# A nanobody against the strand edge and helix of a ribosomal subunit interface protein

An aspartate on a helix stood out at this site, met in the starting model by an arginine, an asparagine and a leucine of the nanobody. It belonged to the ribosomal subunit interface protein of Candidatus Kuenenbacteria. The nanobody's CDR3 lay against that helix, while CDR2 paired with the target's N-terminal strand.

Target sequence: MLSINYTYKNISERDKKFLQDYCLKKLDRFKVLMKRFREEECRLEVKAEAFATKAAYKVELIIHLPGNILMAKEDDHTIIEATDLAVDKLIIQLRKLISKNQ

Starting nanobody: QLQLVESGGGLVQAGGSMRLSCAASGTISIDGMGWHRQAPGKQRELVARIYGIFLIYDDSVKGRFTISRDNTKNTVYLQMNSLKVEDTAVYYCAAFRLPGRPGGGNRDYWGQGTQVTVSS

Here is the predicted structure of the unmutated complex.
Amino acid sequence: MLSINYTYKNISERDKKFLQDYCLKKLDRFKVLMKRFREEECRLEVKAEAFATKAAYKVELIIHLPGNILMAKEDDHTIIEATDLAVDKLIIQLRKLISKNQ
Amino acid sequence: QLQLVESGGGLVQAGGSMRLSCAASGTISIDGMGWHRQAPGKQRELVARIYGIFLIYDDSVKGRFTISRDNTKNTVYLQMNSLKVEDTAVYYCAAFRLPGRPGGGNRDYWGQGTQVTVSS
């Protein structure tokens, strides 16, 4: 099983729930890609920060793999869109890593 | 229809251990299961969750609590070790379906709750 750790800065309880539920759904795309790794040796960090003065969010995803660390971060006016962009970016990196090792 | 049946709560001394179990039955398919807790005067909070290949723990229980599922996806357990007085709460089994698109509401299903009391 792959462990997920969430870290928040200035995020409301409502937005935490949105991030957690939505992030899990988007991370389903990782299932097939993660078959190439021992899941118990991997972990994912999800970091979210709200910027009070700009009504904006930053989402950072860090995946720790055996021998590699991949990171993606994105900003947006909604936590959902920032998450979408960060997940897409991380998936691209993960696919590139897998392609290099074939 | 979905029914969640919790068991295993009770009174335990600080430093002790306790195991909660939850069986889901019914015709509704679910995406995952987990445990939440509500301490007096506080909001209900996530404790642990299983979804697909993923495990999620609240930071306050990490390293002390272990969520597990048997070979069927309809029964989940929470092993609680090194219990603290701060762990005192009503513990709720939860089952959930995630939305298919952004901004959609979740379908959450809750058990009746089981009291866990940690005495000093």

Nothing was tested at the bench, so all structures and binding effects here are predictions. A script chose the mutations, applying each step to the baseline, the best design so far. Mutations always refer to the nanobody, and numbering runs sequentially along each chain, without an antibody scheme.

## The strand edge and the helix face

Step 1 was F54W+L55W. Binder F54 had sat among target L2, I4, L24 and L27, while L55 touched target M1 and made backbone hydrogen bonds to L2 and I4. The variant was predicted to bind far worse. No reliable complex emerged, perhaps because the tryptophans crowded the paired strands.

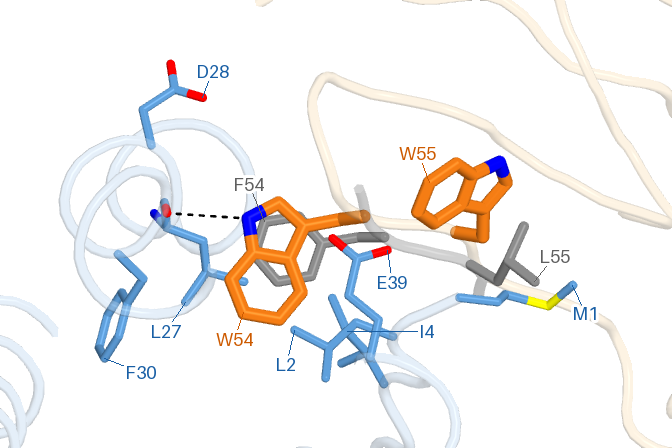
F54W+L55W, with old side chains gray, new ones orange and target residues, including M1, L2, I4 and L27, blue. Dashes in these pictures mark polar contacts in a single prediction; the discussion ignores those that don't recur across predictions.

Step 2, L55T+N106S, changed the same leucine and the asparagine hydrogen-bonded to target D21. It was predicted to strengthen binding greatly and became the baseline. T55 kept the leucine's contacts, and S106 hydrogen-bonded to both target K17 and D21. Binder I50 gained target M1, while F54 lost target L24. A small hydroxyl plausibly suited those charged neighbours, though either mutation could have driven the gain.

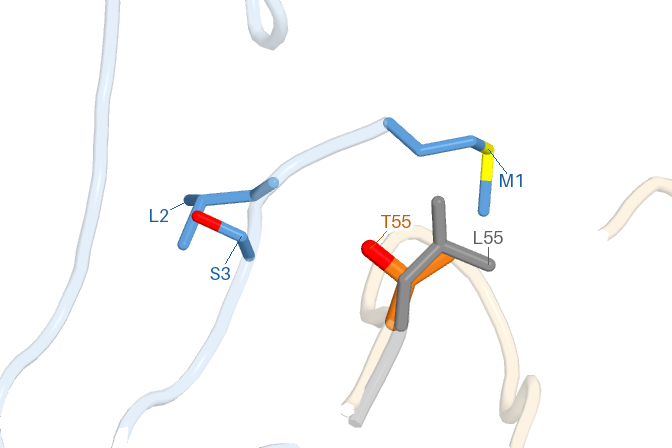
L55T beside target M1, L2 and S3.

In step 3, F96E+L98N replaced a phenylalanine resting on target L24 and a leucine spanning target D21, L24 and K25. Predicted binding was much weaker, and the nanobody could not be placed with confidence. The polar replacements probably made a poor cover for target L24.

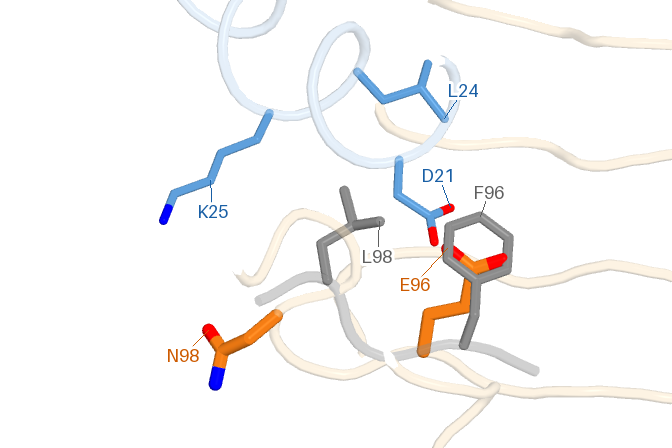
F96E+L98N against target D21, L24 and K25.

Step 4, F54Y+L98Y, altered that leucine again, along with the ring contacting target L2, I4 and L27. This pair was predicted to bind far worse. With no trustworthy pose the cause stayed open, although tyrosine may have been too bulky at binder position 98.

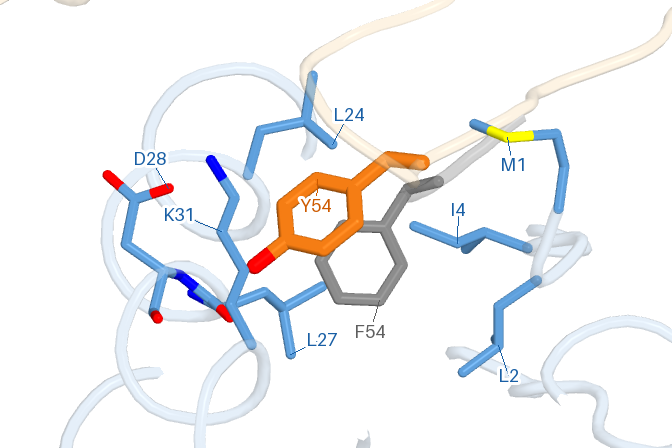
F54Y laid onto the earlier design's pose, near target L2, I4, L24 and L27.

F54I+T55M, step 5, exchanged the same ring and the threonine lying against target M1. It was predicted to weaken binding sharply and gave no settled arrangement. Isoleucine may have filled the space between strand and helix less well than an aromatic ring.

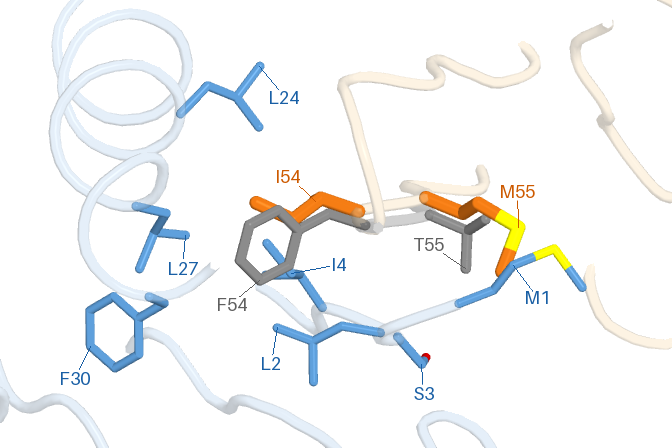
F54I+T55M with target M1, L2, I4 and L27.

## The charged residues along the helix

Step 6 combined G52N+T55V. The glycine had only grazed target M1 and K31, and the threonine had paired with the target strand. The result was predicted to bind better, so both mutations were carried forward. N52 hydrogen-bonded to target D28 and leaned on K31, V55 kept the pairing and added target S3, and binder F54 regained target L24. Both the new amide and valine's preference for strands could have helped.

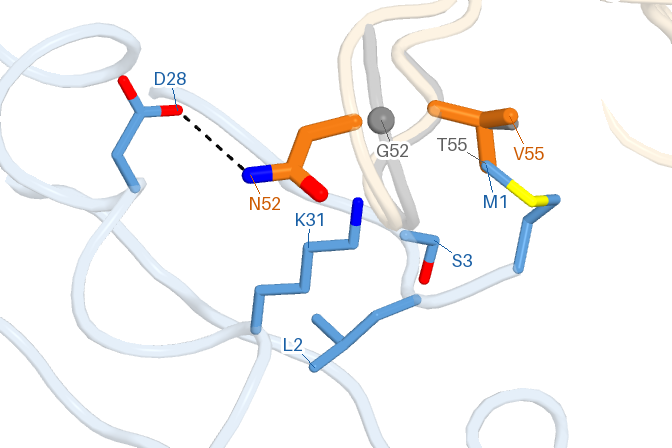
G52N+T55V near target M1, S3, D28 and K31.

Step 7, N52K+S106N, replaced that amide and the serine bridging target K17 and D21. Binding was predicted to weaken. K52 formed a salt bridge with target D28, but N106 held no lasting contact, suggesting that the new charge pair did not repay the lost hydrogen bonds.

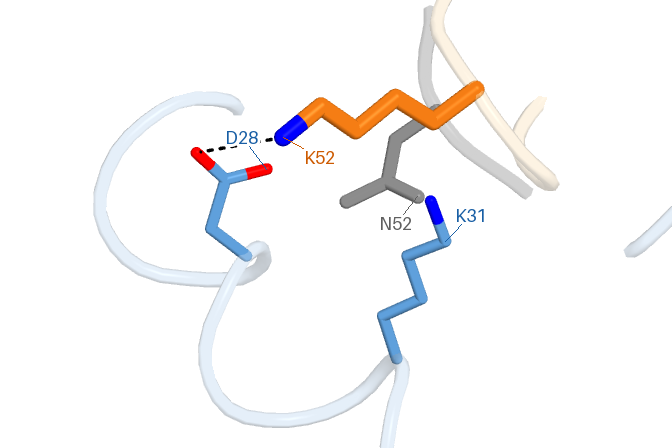
N52K beside target D28 and K31.

In step 8, R49W+S106H changed the same serine and an arginine that was salt-bridged to target D21, close to the like charge of K17. The variant was predicted to bind far worse and had no dependable pose. Large rings were probably poor substitutes for the aspartate's polar partners.

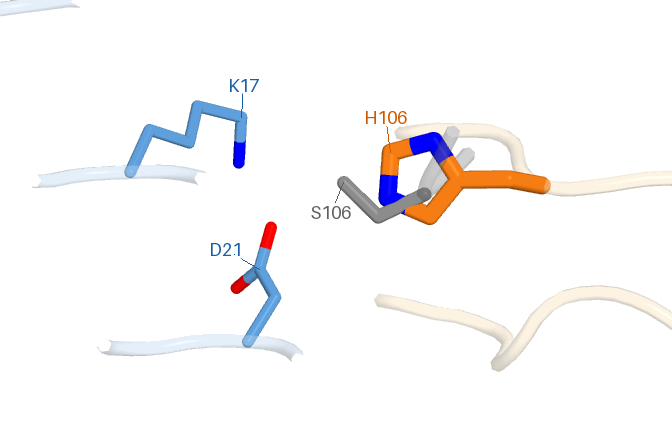
S106H laid onto the earlier design's pose, with target K17 and D21.

## The CDR2 turn and strand

Step 9 was I53D+L98Y. Binder I53 had made a backbone hydrogen bond to target L2 and nestled against K31, M34 and E39, while binder L98 covered the helix. Predicted binding fell steeply, leaving no credible complex. Aspartate may have been repelled by target E39, though L98Y had also featured in an earlier loss.

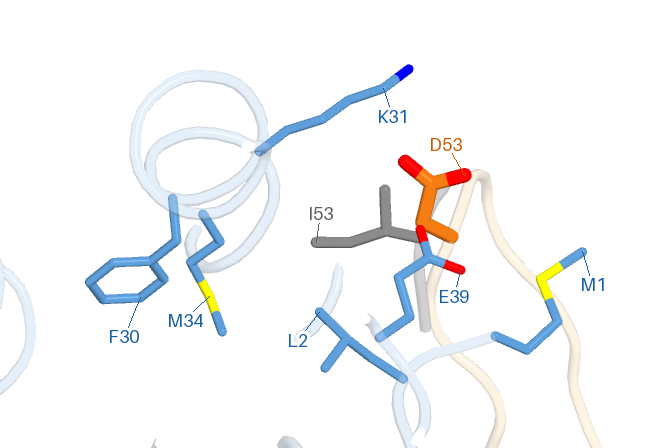
I53D among target L2, K31, M34 and E39.

N52P+V55I, step 10, changed the partner of target D28 and the valine over target M1 and S3. It was predicted to bind much worse, with its placement uncertain. Proline seemed the likelier cause, since it restricts the backbone and cannot donate a hydrogen bond.

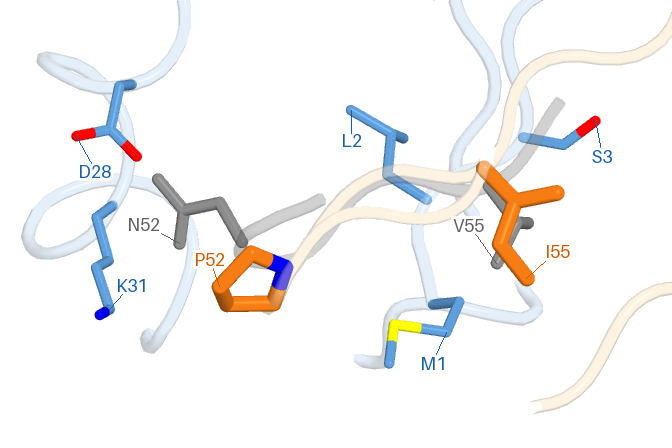
N52P+V55I near target M1, S3, D28 and K31.

Step 11, I53E+L98D, replaced the isoleucine on target M34 and the leucine on target L24. These mutations were predicted to weaken binding severely. No convincing pose remained, plausibly because the new acids would have faced target E39 and D21.

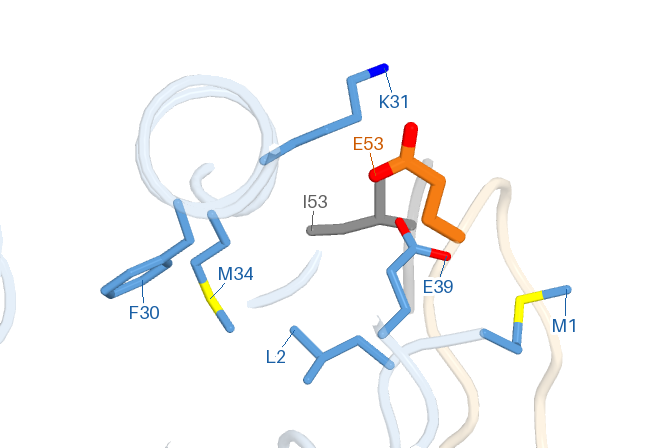
I53E with target K31, M34 and E39.

Step 12 paired F54Y+V55I. By then the phenylalanine touched target L2, I4, L24, L27 and F30, and the valine still covered M1 and S3. Predicted binding was about the same, and the baseline stood. Y54 lost target F30 but hydrogen-bonded to the backbone of L27, while I55 kept valine's contacts. This apparent tolerance pointed toward L98Y in step 4 and N52P in step 10.

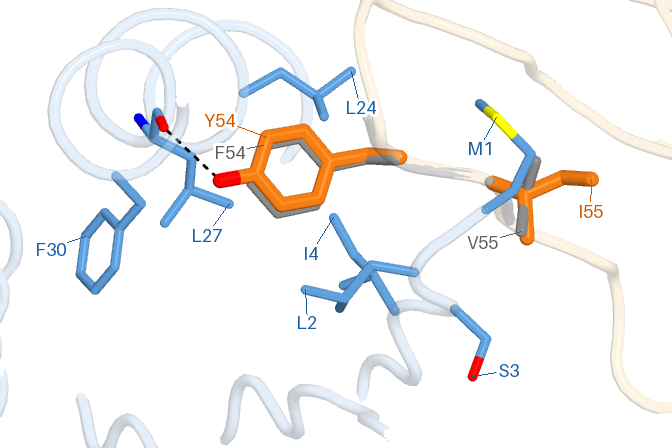
F54Y+V55I among target M1, S3, I4, L27 and F30.

In step 13, I53F+P99Q changed the isoleucine against target K31, M34 and E39, and a proline that brushed target D21 and K25. The design was predicted to bind far worse. F53 added packing against target L2 and F30, but Q99 made no persistent contact, binder N52 lost target K31, and binder L98 lost target L24. The larger ring may have displaced its neighbours, or losing proline may have loosened CDR3.

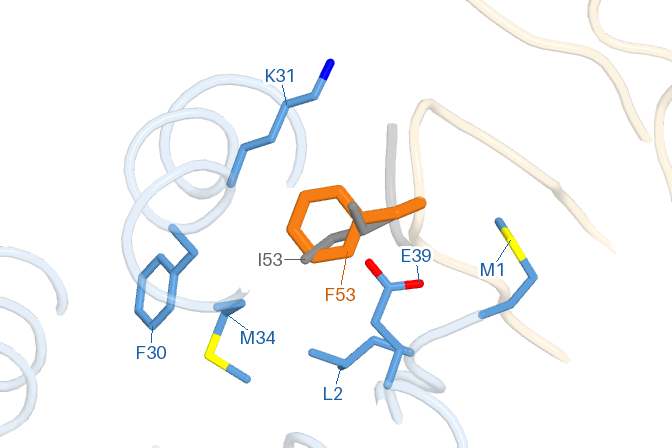
I53F against target L2, F30, K31, M34 and E39.

Step 14, V55I+I56L, altered the valine over target M1 and S3 and the isoleucine on target I4 and Y6. It was predicted to weaken binding greatly. I55 preserved its position's contacts, whereas L56 retained only target Y6. Since V55I had been tolerated alongside F54Y, suspicion fell on the loss of β-branching at binder position 56, though the contacts hardly explained so large a drop.

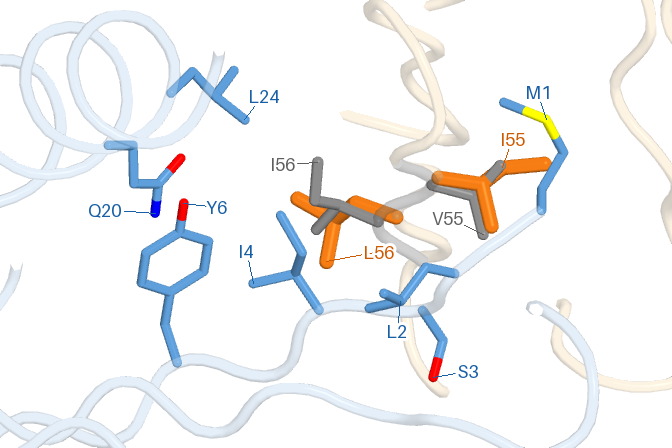
V55I+I56L along target M1, S3, I4 and Y6.

## The CDR3 tip and the CDR2 turn

Step 15 introduced G100D+G103Y. Binder G100 had no stable target contact, and G103 only skimmed target I80. The pair was predicted to bind better and became the baseline. Y103 settled against target F18 and I80, while D100 scarcely reached target K25. Binder P102 gained target I80, and target D21 picked up packing from binder P99 and a backbone hydrogen bond from S106. Covering the hydrophobic patch was a plausible explanation, but neither mutation was tried alone.

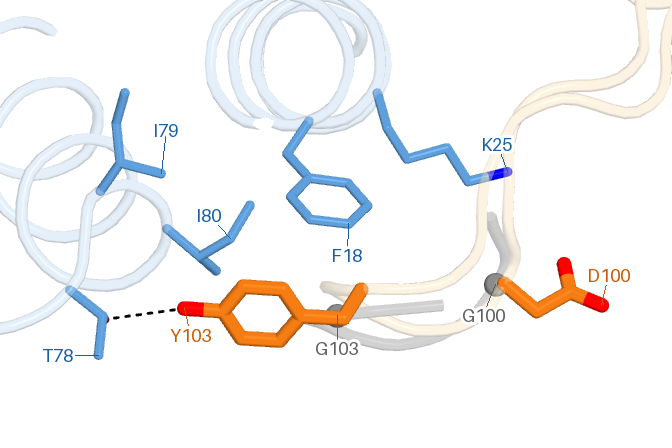
G100D+G103Y near target F18, K25 and I80.

I53D+P102G, step 16, replaced the isoleucine beside target M34 and E39 and the proline on target I80. Binding was predicted to be far weaker, and no reliable pose was found. An acid again seemed ill suited to binder position 53, and glycine may also have made CDR3 too flexible.

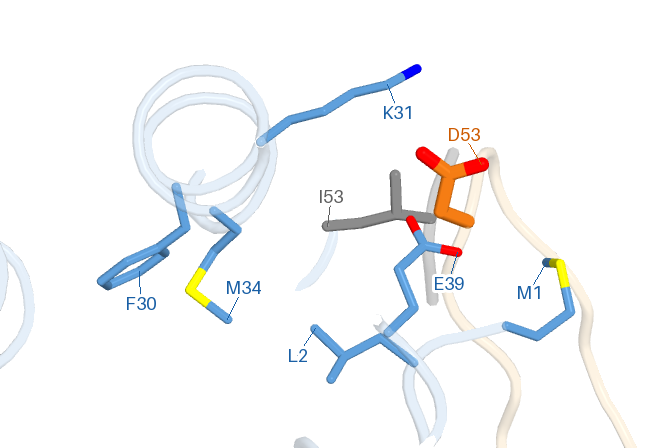
I53D beside target F30, K31, M34 and E39.

Step 17, N52E+F54V, changed the amide bonded to target D28 and the ring between the target's strand and helix. The variant was predicted to bind much worse. E52 formed a salt bridge with target K31, but V54 no longer reached target L24 or F30. Binder Y51 also lost target D28, and I53 lost target M34. An underfilled pocket and repulsion from target D28 could both have contributed.

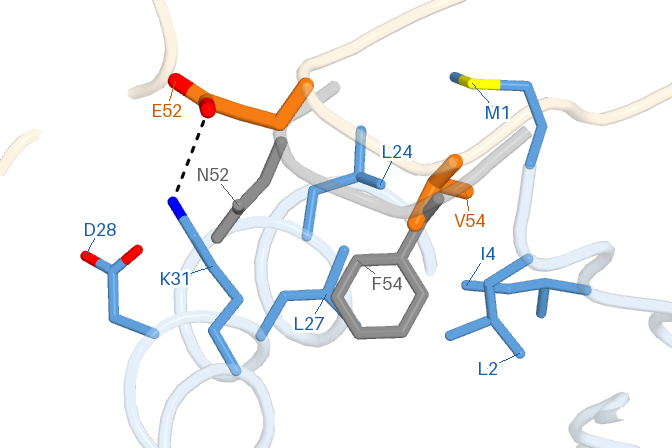
N52E+F54V with target L2, I4, L24, D28 and K31.

## The whole interface

The best design came from step 15 and carried G52N+L55V+G100D+G103Y+N106S relative to the start. It was predicted to bind far better than the starting nanobody, with a confidently modelled interface.

Final nanobody: QLQLVESGGGLVQAGGSMRLSCAASGTISIDGMGWHRQAPGKQRELVARIYNIFVIYDDSVKGRFTISRDNTKNTVYLQMNSLKVEDTAVYYCAAFRLPDRPYGGSRDYWGQGTQVTVSS

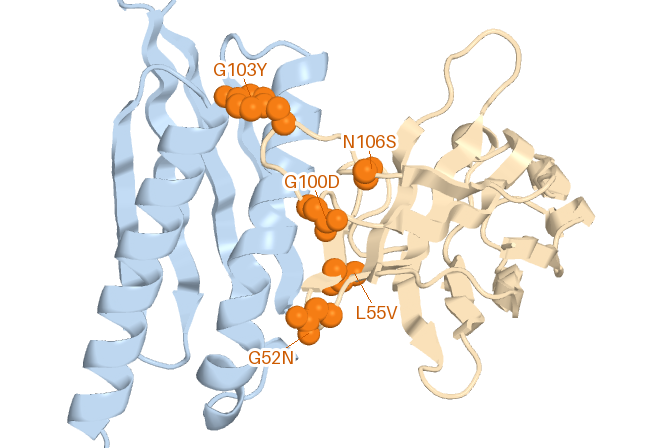
The final complex, with the target pale blue, the binder pale orange and side chains that differ from the start as orange spheres.

Because mutations came in pairs, the preferences of single positions remained inferences. In the binder's CDR2, the predictions favored backbone pairing with target L2 and I4, supported by isoleucine at 53 and 56, phenylalanine or possibly tyrosine at 54, and a small β-branched residue at 55.

Along the helix, they favored binder Y51 and N52 hydrogen-bonding to target D28, binder R49 and S106 engaging target D21, and the unvaried binder D108 pairing with target K17. In CDR3 they favored hydrophobic residues at 96 and 98, the prolines at 99 and 102, and a tyrosine at 103 over target F18 and I80.

The predictions argued against acids at binder positions 52, 53, 96 and 98, proline at 52, smaller aliphatic residues at 54, and large rings at 49, 53, 55, 98 or 106. They also gave no support to gaining a salt bridge at the cost of existing packing or hydrogen bonds.